# Mutating an antibody Fv against a Rieske domain protein

The target is a Rieske domain-containing protein from a Deltaproteobacteria bacterium: MSIWGSRRSASFTITGRSTSTSSAVGRRTAVPDPGPDAELRWVDVPIEIPAEGQVATFEVGDLALLLCNAAGTPYVLHDQCPHVRVSMAGALIRGTLLECPLHGGLMDVRDGSPQGMPIRRPGTCYAVRSEGDALQVAVPA

The starting binder is an antibody Fv: VH: EVQLLESGGGLVQPGGSLRLSCAASGLTISGAVMTWVRQAPGKGLEWVSGITGVFSTTYYADSVKGRFTISRDNSKNTLYLQMNSLRAEDTAVYYCAKNDGDRLHFDYWGQGTLVTVSS VL: DIQMTQSPSSLSASVGDRVTITCRSSQGIDSALAWYQQKPEKAPQSLIYAASNLQSGVPSRFSGSGSGTDFTLTISNLQPEDFATYYCQQLYKRPLTFGGGTKVEIK

Here is the predicted structure of the unmutated complex.
């Protein structure tokens, strides 16, 4: 939908990009899902991009986030496994597939889509962009 | 009817090596998240290592990283822990356990095998 | 690492008593907490998963509650077979740490 003329979605936004729907809606943990009409703000990511295939955690306010390096491209997800409400700190990525370290469920970091049981619901993705030498993430206001 | 049975424990000198085995029956370890947990005599439980099902990604507690290697042989339905460069503080009963694939607990445990590291 | 502190470290009780064991985490773990029972010379056995759910086969006199950082295991109407050591474990973030244990002894 959204922004007429342009839609922000999913969560498939790539630095310098972007694209498509942030997510839809998955639902509803204690942390709000950023729907297409949510007001967003760009904030600097306060940590270095981890090595390829690795993740690093950071926070913006109360929002726990996971910076992922998938094949050289940074992605940001909510740091909550879509299967159960646990952190995915220390997860490894092969290609674009993140493996949750607790039960081994798989999801695609580009769109949060489930790729292997026990993950059955999409993870929440946040748009990223490069701004000069800084990496920024779009989070709810 | 589900059983995890550890073996391979024994007495070993510091610096030595042992390989522990955990034979599973009534469940299939292929695709399961499997774990080693140890308990020093008179002490509490300590998570040691885990292995995931799909990627077979291995994880280790800092106290054993670089010295222990978790692996499995799906054709034998058996989990292993190779322990090298053993130290006195590695003395413990070692349990294998299964991380429940849907729930937040370890749902099956073996009965343990004792490793004693002593001069 | 997330530290799990159990209290008390031991307690004495009589058959029929209600006992309460607490477990506190050093940071929030949502409901990612398990309780185990261990009898002497035996492996631990799962009692409670995800803070409050009874494992299959566990008597209803056991119950778990809490979320975040403060968790409780309650045994109502204590029976002779309940004299054991109880451990909590967080499954929120590796390493998947255990509490120090609470030994429940017969008075």
């Amino acid at each position: 939908m959204s922004i007429w003329g342009s839609r922000r979605s999913a969560s498939f936004t790539i630095t310098g990009r972007s694209t498509s729907t942030s997510s839809a809606v998955g639902r509803r943990t204690a942390v709000p899902d950023p729907g297409p009409d949510a007001e967003l703000r760009w904030v600097d990511v306060p940590i270095e991009i981890p090595a390829e295939g690795q993740v690093a955690t950071f926070e913006v306010g109360d929002l726990a986030l996971l910076l992922c390096n998938a094949a050289g491209t940074p992605y940001v997800l909510h740091d909550q496994c879509p299967h159960v409400r646990v952190s995915m700190a220390g997860a490894l990525i092969r290609g674009t597939l993140l493996e949750c370290p607790l039960h081994g469920g798989l999801m695609d970091v580009r769109d949060g889509s489930p790729q292997g049981m026990p993950i059955r619901r999409p993870g929440t993705c946040y748009a990223v962009r490069s701004e000069g030498d800084a990496l920024q993430v779009a989070v709810p206001a | 009817e589900v059983q995890l049975l550890e073996s391979g424990g024994g007495l070993v000198q510091p610096g030595g090596s042992l390989r522990l085995s955990c034979a599973a029956s009534g469940l299939t370890i292929s695709g399961a998240v499997m774990t080693w947990v140890r308990q020093a005599p008179g002490k509490g439980l300590e998570w040691v290592s885990g292995i995931t099902g799909v990627f077979s990604t291995t994880y280790y507690a800092d106290s054993v990283k670089g010295r222990f290697t978790i692996s499995r042989d799906n054709s034998k339905n058996t989990l292993y822990l190779q322990m090298n460069s053993l130290r006195a503080e590695d003395t413990a009963v070692y349990y294998c356990a299964k991380n429940d694939g849907d729930r937040l607990h370890f749902d099956y445990w073996g009965q343990g095998t004792l490793v004693t590291v002593s001069s | 690492d997330i530290q799990m502190t159990q209290s008390p470290s031991s307690l004495s009780a009589s058959v029929g008593d209600r006992v309460t064991i607490t477990c506190r985490s050093s940071q929030g773990i949502d409901s990612a907490l398990a309780w185990y029972q261990q009898k002497p010379e035996k492996a631990p056995q799962s009692l409670i998963y995800a803070a409050s759910n009874l494992q299959s086969g566990v008597p209803s006199r056991f119950s778990g509650s809490g979320s975040g950082t403060d968790f409780t295991l309650t045994i109502s109407n204590l029976q002779p077979e309940d004299f054991a050591t109880y451990y909590c474990q967080q499954l929120y973030k590796r390493p998947l740490t255990f509490g120090g244990g609470t030994k429940v002894e017969i008075k």

The site combines target strands carrying Leu92, Arg94, Glu99, Gly104 and Leu106 with loops carrying His83 to Ser87, Ala89, and Pro101 to His103. The prefixes H: and L: mark the antibody's heavy and light chains, each numbered sequentially, and unprefixed residues belong to the target.

Every structure and every verdict on binding here comes from prediction, not measurement. Each trial mutates the best design so far, called the reference, and is compared with it.

## Trial 1: H:valine 33 to isoleucine and H:asparagine 99 to isoleucine

The pair is expected to reduce affinity. In CDR-H1, H:Ile33 rests against His103 as valine does. In CDR-H3, however, H:Asn99 hydrogen-bonds to His103 and the Leu102 backbone, which an isoleucine side chain cannot do. The pose shifts, and nearby backbone bonds to His103 also disappear. Losing the polar group is a plausible cause, though neither mutation is tested alone.

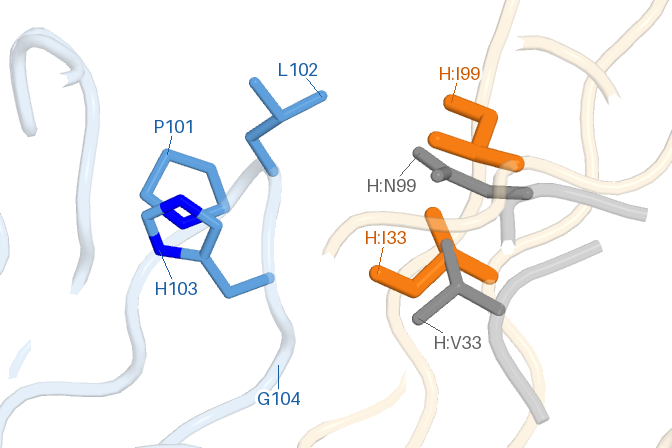
H:Ile33 and H:Ile99 near Leu102 and His103, with old side chains in gray, new ones in orange and target residues in blue. These views use one predicted model apiece and draw its polar contacts as dashes; the description keeps to bonds found in a majority of the models.

## Trial 2: H:phenylalanine 55 to tyrosine

This variant is a better predicted binder and becomes the reference. Both rings at this CDR-H2 position lie against Arg94, Glu99 and Leu106. The position's backbone hydrogen bonds to Arg94 and Glu99 are lost, as is a bond from L:Arg94 to Gly90, so the contacts do not explain the gain. A hydroxyl may simply suit this partly charged surface.

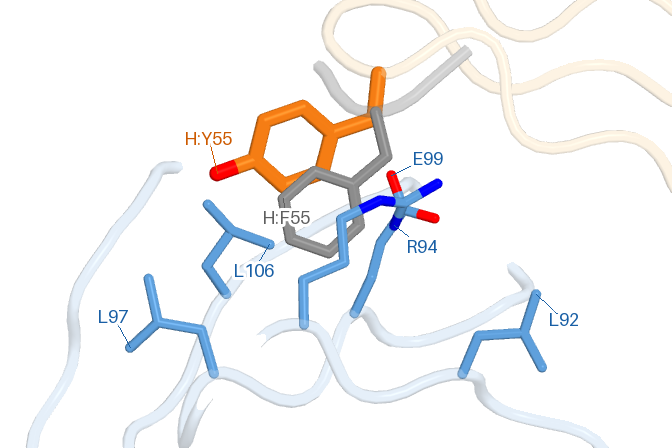
H:phenylalanine 55 to tyrosine, with Arg94, Glu99 and Leu106.

## Trial 3: H:asparagine 99 to aspartate and L:arginine 94 to serine

These mutations are expected to enhance affinity, and both carry forward. H:Asp99 exchanges a hydrogen bond to the Leu102 backbone for one to His103, whose ring is a natural partner for a carboxylate. In CDR-L3, L:Arg94 packs and hydrogen-bonds at Pro101, whereas serine makes no lasting contact. H:Thr52 and H:Tyr55 also let go of Glu99. The new histidine bond may outweigh these losses, but the credit belongs to the pair.

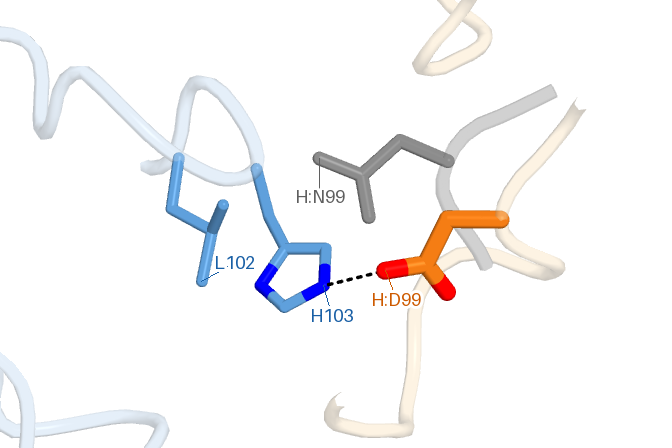
H:asparagine 99 to aspartate, with Leu102 and His103.

## Trial 4: H:tyrosine 55 to phenylalanine and H:glycine 101 to aspartate

The result is a poorer predicted binder. H:Phe55 keeps Arg94 and Leu106 and adds Leu97. In CDR-H3, where glycine only grazes the target, H:Asp101 leans on His103 and forms a backbone hydrogen bond to His83. These extra contacts do not account for a decline, although trial 2 suggests that removing the hydroxyl contributes.

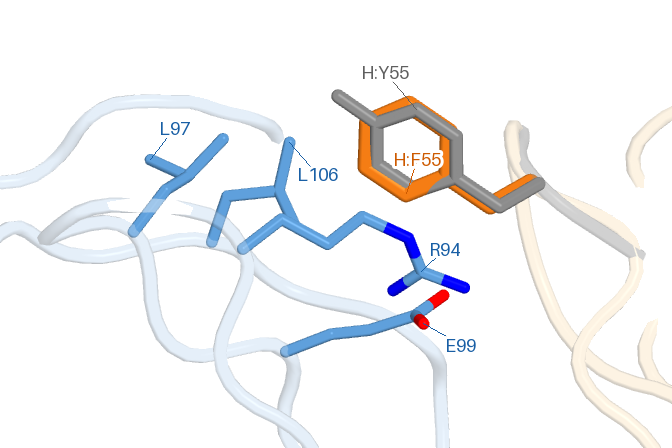
H:tyrosine 55 to phenylalanine, with Arg94, Leu97 and Leu106.

## Trial 5: H:glycine 53 to arginine and L:alanine 32 to glutamate

Predicted affinity falls sharply. H:Gly53 in CDR-H2 sits at the edge of Glu99 and Gly104, while L:Ala32 in CDR-L1 brushes Arg85 and Val86. The new charges look complementary to Glu99 and Arg85, yet the variant has no reliable pose from which to read contacts. One or both positions may lack room for a long side chain.

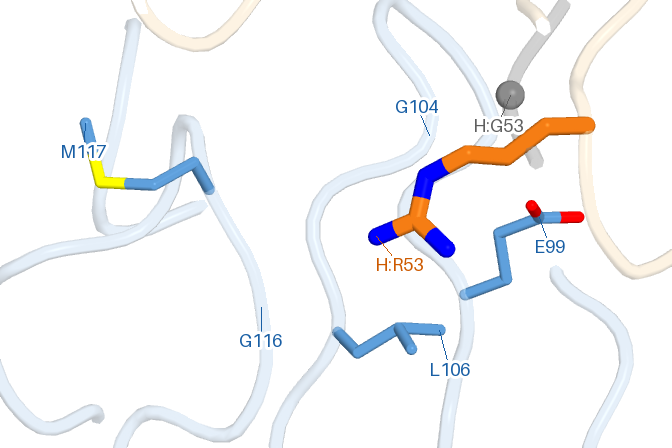
H:glycine 53 to arginine, with Glu99, Gly104 and Leu106.

## Trial 6: L:leucine 91 to isoleucine

Even this conservative mutation is expected to reduce affinity. Either side chain makes only glancing contact with Val86 and Leu102, so the contacts offer no explanation. Isoleucine branches closer to the backbone, which might disturb the shape of CDR-L3.

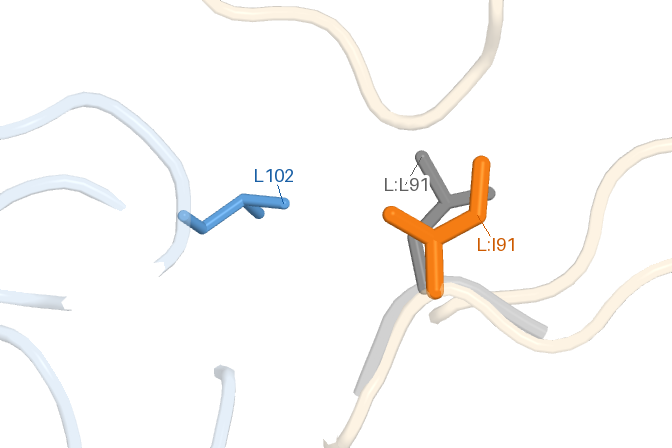
L:leucine 91 to isoleucine, with Leu102.

## Trial 7: H:glycine 101 to aspartate and L:lysine 93 to asparagine

Together they give a poorer predicted binder. H:Asp101 again engages His83 and His103. In CDR-L3, lysine lies along Ser87 and Ala89; the shorter asparagine keeps Ser87 but meets Ala89 through a hydrogen bond to its backbone. Next door, L:Tyr92 loses its packing against Arg85, which may cost more than the new bonds supply.

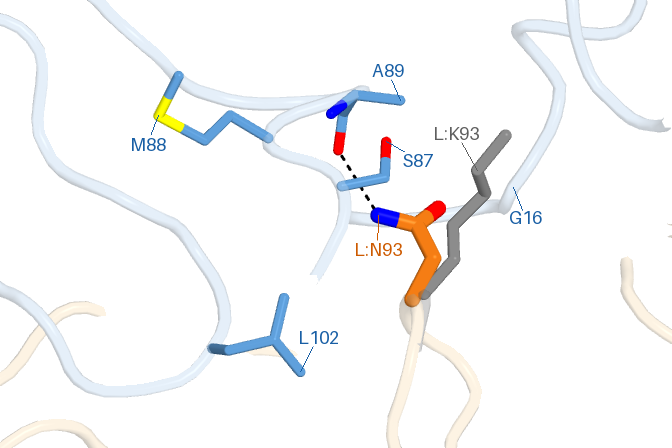
L:lysine 93 to asparagine, with Ser87 and Ala89 and the old binder laid onto the new pose.

## Trial 8: H:tyrosine 59 to threonine and L:leucine 91 to tyrosine

This combination is a much poorer predicted binder. The H:Tyr59 ring in CDR-H2 covers Pro101, a favorable kind of pairing that the short threonine does not maintain. L:Tyr91 adds bulk but remains at the margin of Val86 and Leu102. H:Thr52 picks up Glu99 and Pro101, while H:Thr57 loses its hydrogen bond to Arg94. Either mutation could be responsible.

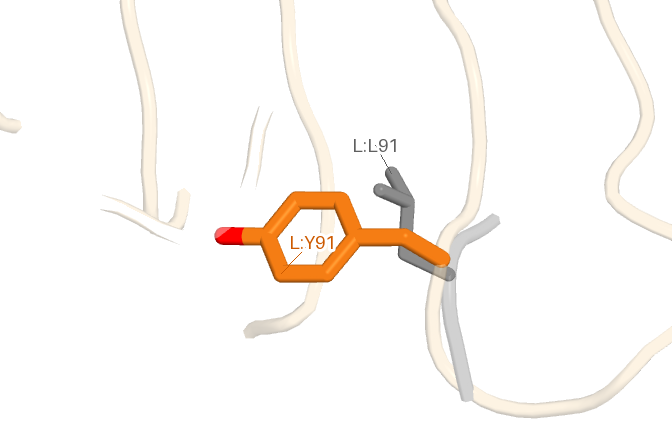
L:leucine 91 to tyrosine, with no target residue close enough to draw.

## Trial 9: H:tyrosine 55 to phenylalanine

On its own, the reversion is expected to reduce affinity. The pose shifts, and H:Phe55 spreads onto Leu92, Ile93, Leu97 and Glu99, regaining its backbone bonds. Elsewhere, H:Thr52 gains contacts, but H:Val33 leaves His103, H:Thr57 loses its bond to Arg94, and L:Asp30 stops packing against Arg85. A richer local fit apparently comes at the expense of the wider interface.

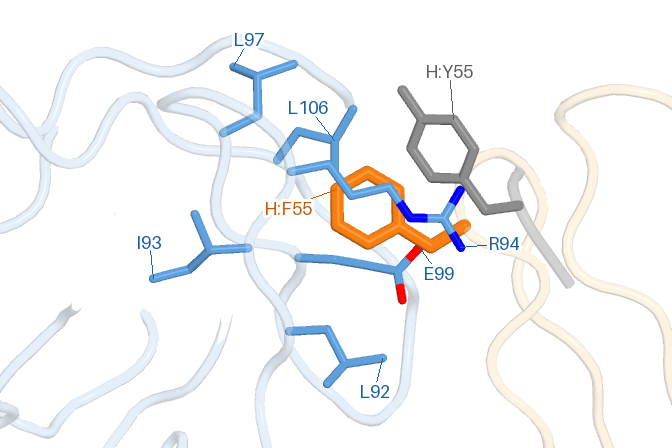
H:tyrosine 55 to phenylalanine, with Leu92, Ile93, Arg94, Leu97, Glu99 and Leu106.

## Trial 10: H:threonine 52 to valine and H:valine 54 to alanine

This CDR-H2 pair is expected to enhance affinity and joins the reference. H:Thr52 hydrogen-bonds to the Leu102 backbone; valine, similar in shape but nonpolar, instead settles against Gly104. Position 54 only skims Glu99 before and after. Close packing over the glycine may be worth more than the bond, though the smaller alanine could also help.

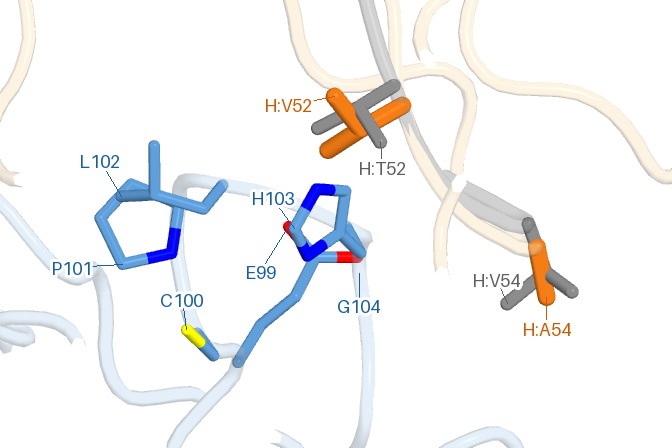
H:threonine 52 to valine and H:valine 54 to alanine, with Glu99, Leu102 and Gly104.

## Trial 11: H:alanine 32 to leucine

Predicted affinity is essentially unchanged, and the reference keeps alanine. Neither side chain at this CDR-H1 position holds a contact with the target, so the added hydrophobic surface seems to have no partner.

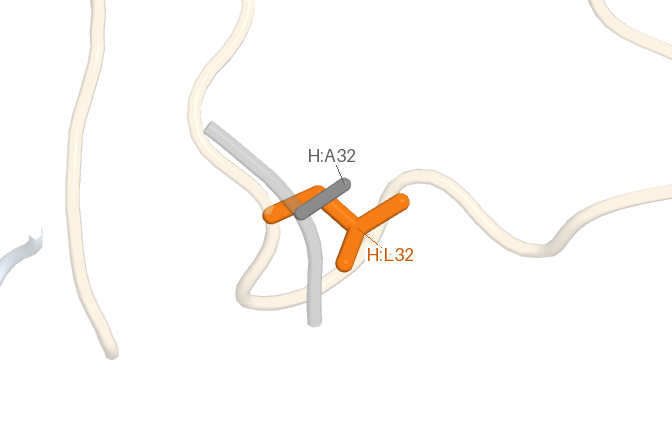
H:alanine 32 to leucine, with no target residue near enough to show.

## Trial 12: H:tyrosine 55 to phenylalanine and L:tyrosine 92 to arginine

A large loss of affinity is predicted. H:Phe55 retains Arg94 and Leu106. L:Tyr92 lies across Arg85, Val86 and Ser87 and pairs backbone to backbone with Ser87. Arginine still touches Val86 and bonds to Ser87, but loses Arg85. The L:Asp30 salt bridge to Arg85 also breaks, and H:Val52 leaves Gly104. A positive charge beside Arg85 plausibly adds to the cost of phenylalanine.

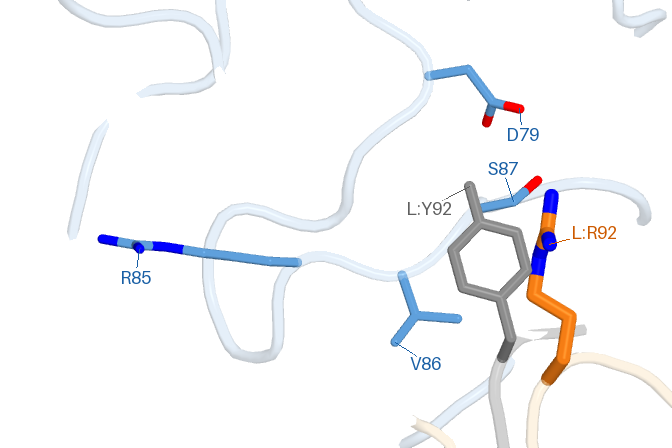
L:tyrosine 92 to arginine, with Arg85, Val86 and Ser87.

## Trial 13: L:aspartate 30 to leucine and L:tyrosine 92 to serine

These mutations are expected to reduce affinity greatly. In CDR-L1, L:Leu30 still rests on Arg85 but cannot form the salt bridge. L:Ser92 preserves the backbone bond to Ser87 while giving up the ring's packing. Both weaken the modelled hold on the same target loop, and their shares cannot be separated.

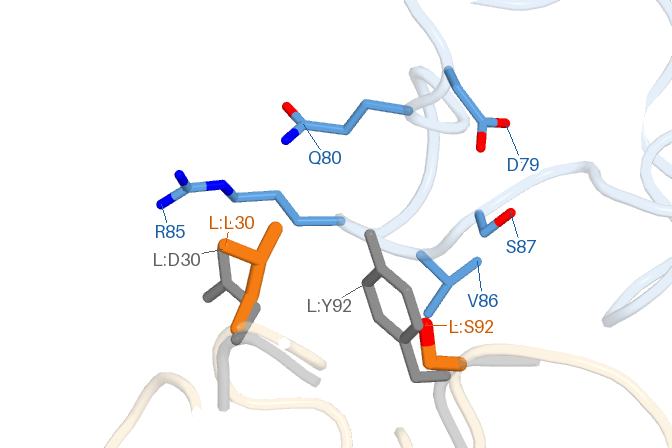
L:aspartate 30 to leucine and L:tyrosine 92 to serine, with Arg85, Val86 and Ser87.

## Trial 14: H:tyrosine 59 to valine and L:tyrosine 92 to threonine

The variant is a far poorer predicted binder. H:Val59 loses Pro101, and L:Thr92 only grazes the target, without the Ser87 bond. H:Val52 moves from Gly104 to Pro101, Leu102 and His103, while H:Thr57 loses its bonds to Arg94 and Glu99. Short, branched side chains seem unable to replace this pair of broad rings.

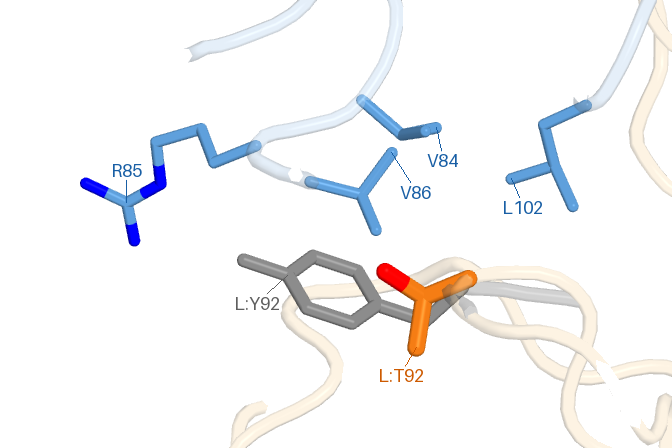
L:tyrosine 92 to threonine, with Val84, Arg85, Val86 and Leu102 and the old binder laid onto the new pose.

## Trial 15: H:tyrosine 55 to threonine

Threonine is expected to reduce affinity. It hydrogen-bonds to Glu99 but gives up the packing against Arg94 and Leu106. Since phenylalanine also trails tyrosine, this position appears to benefit from a ring and a hydroxyl together.

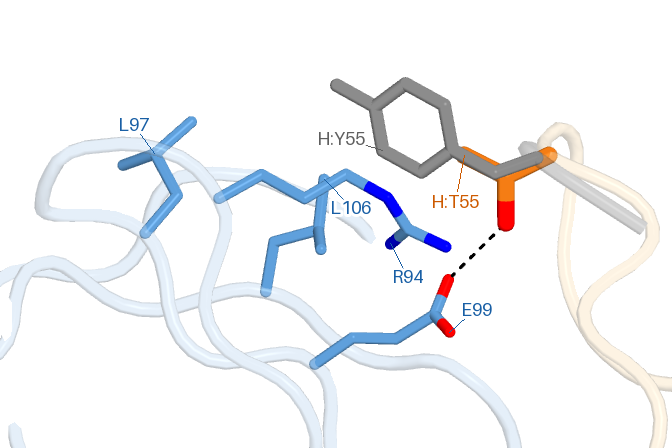
H:tyrosine 55 to threonine, with Arg94, Glu99 and Leu106.

## The final design

The best design comes from trial 10 and carries H:Val52, H:Ala54, H:Tyr55, H:Asp99 and L:Ser94. It is a far better predicted binder than the start, with a confidently modelled interface.

Its sequences are: VH: EVQLLESGGGLVQPGGSLRLSCAASGLTISGAVMTWVRQAPGKGLEWVSGIVGAYSTTYYADSVKGRFTISRDNSKNTLYLQMNSLRAEDTAVYYCAKDDGDRLHFDYWGQGTLVTVSS VL: DIQMTQSPSSLSASVGDRVTITCRSSQGIDSALAWYQQKPEKAPQSLIYAASNLQSGVPSRFSGSGSGTDFTLTISNLQPEDFATYYCQQLYKSPLTFGGGTKVEIK

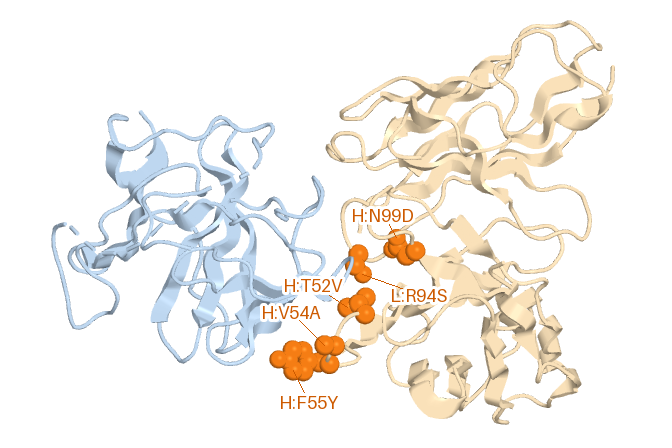
The final complex, with the target in pale blue, the binder in pale orange and side chains that differ from the start as orange spheres.

## What this target wants

The predictions favor tyrosines on three patches: H:Tyr55 on Arg94 and Leu106, H:Tyr59 on Pro101, and L:Tyr92 along Arg85 to Ser87. Only the first is tested alone, but every variant replacing either of the others is a much poorer predicted binder.

Around these rings, the favored design places carboxylates against basic or polar partners: L:Asp30 at Arg85, H:Asp99 at His103 and H:Asp102 at His83. H:Thr57 hydrogen-bonds to Arg94 and Glu99, and L:Lys93 lies along Ser87 and Ala89. Aliphatic side chains complete the fit, with H:Val33 on His103, H:Val52 on Gly104, H:Leu104 on Val86 and L:Leu96 on Leu102.

The predictions argue against shrinking the tyrosines, removing the salt bridge or adding positive charge beside Arg85, and against replacing L:Leu91. Long charged residues at H:Gly53 and L:Ala32, aspartate at H:Gly101 and isoleucine at H:Asp99's position also fare badly, though only in paired mutations. New local contacts are not enough: a mutation has to be judged by what happens across the whole modelled interface.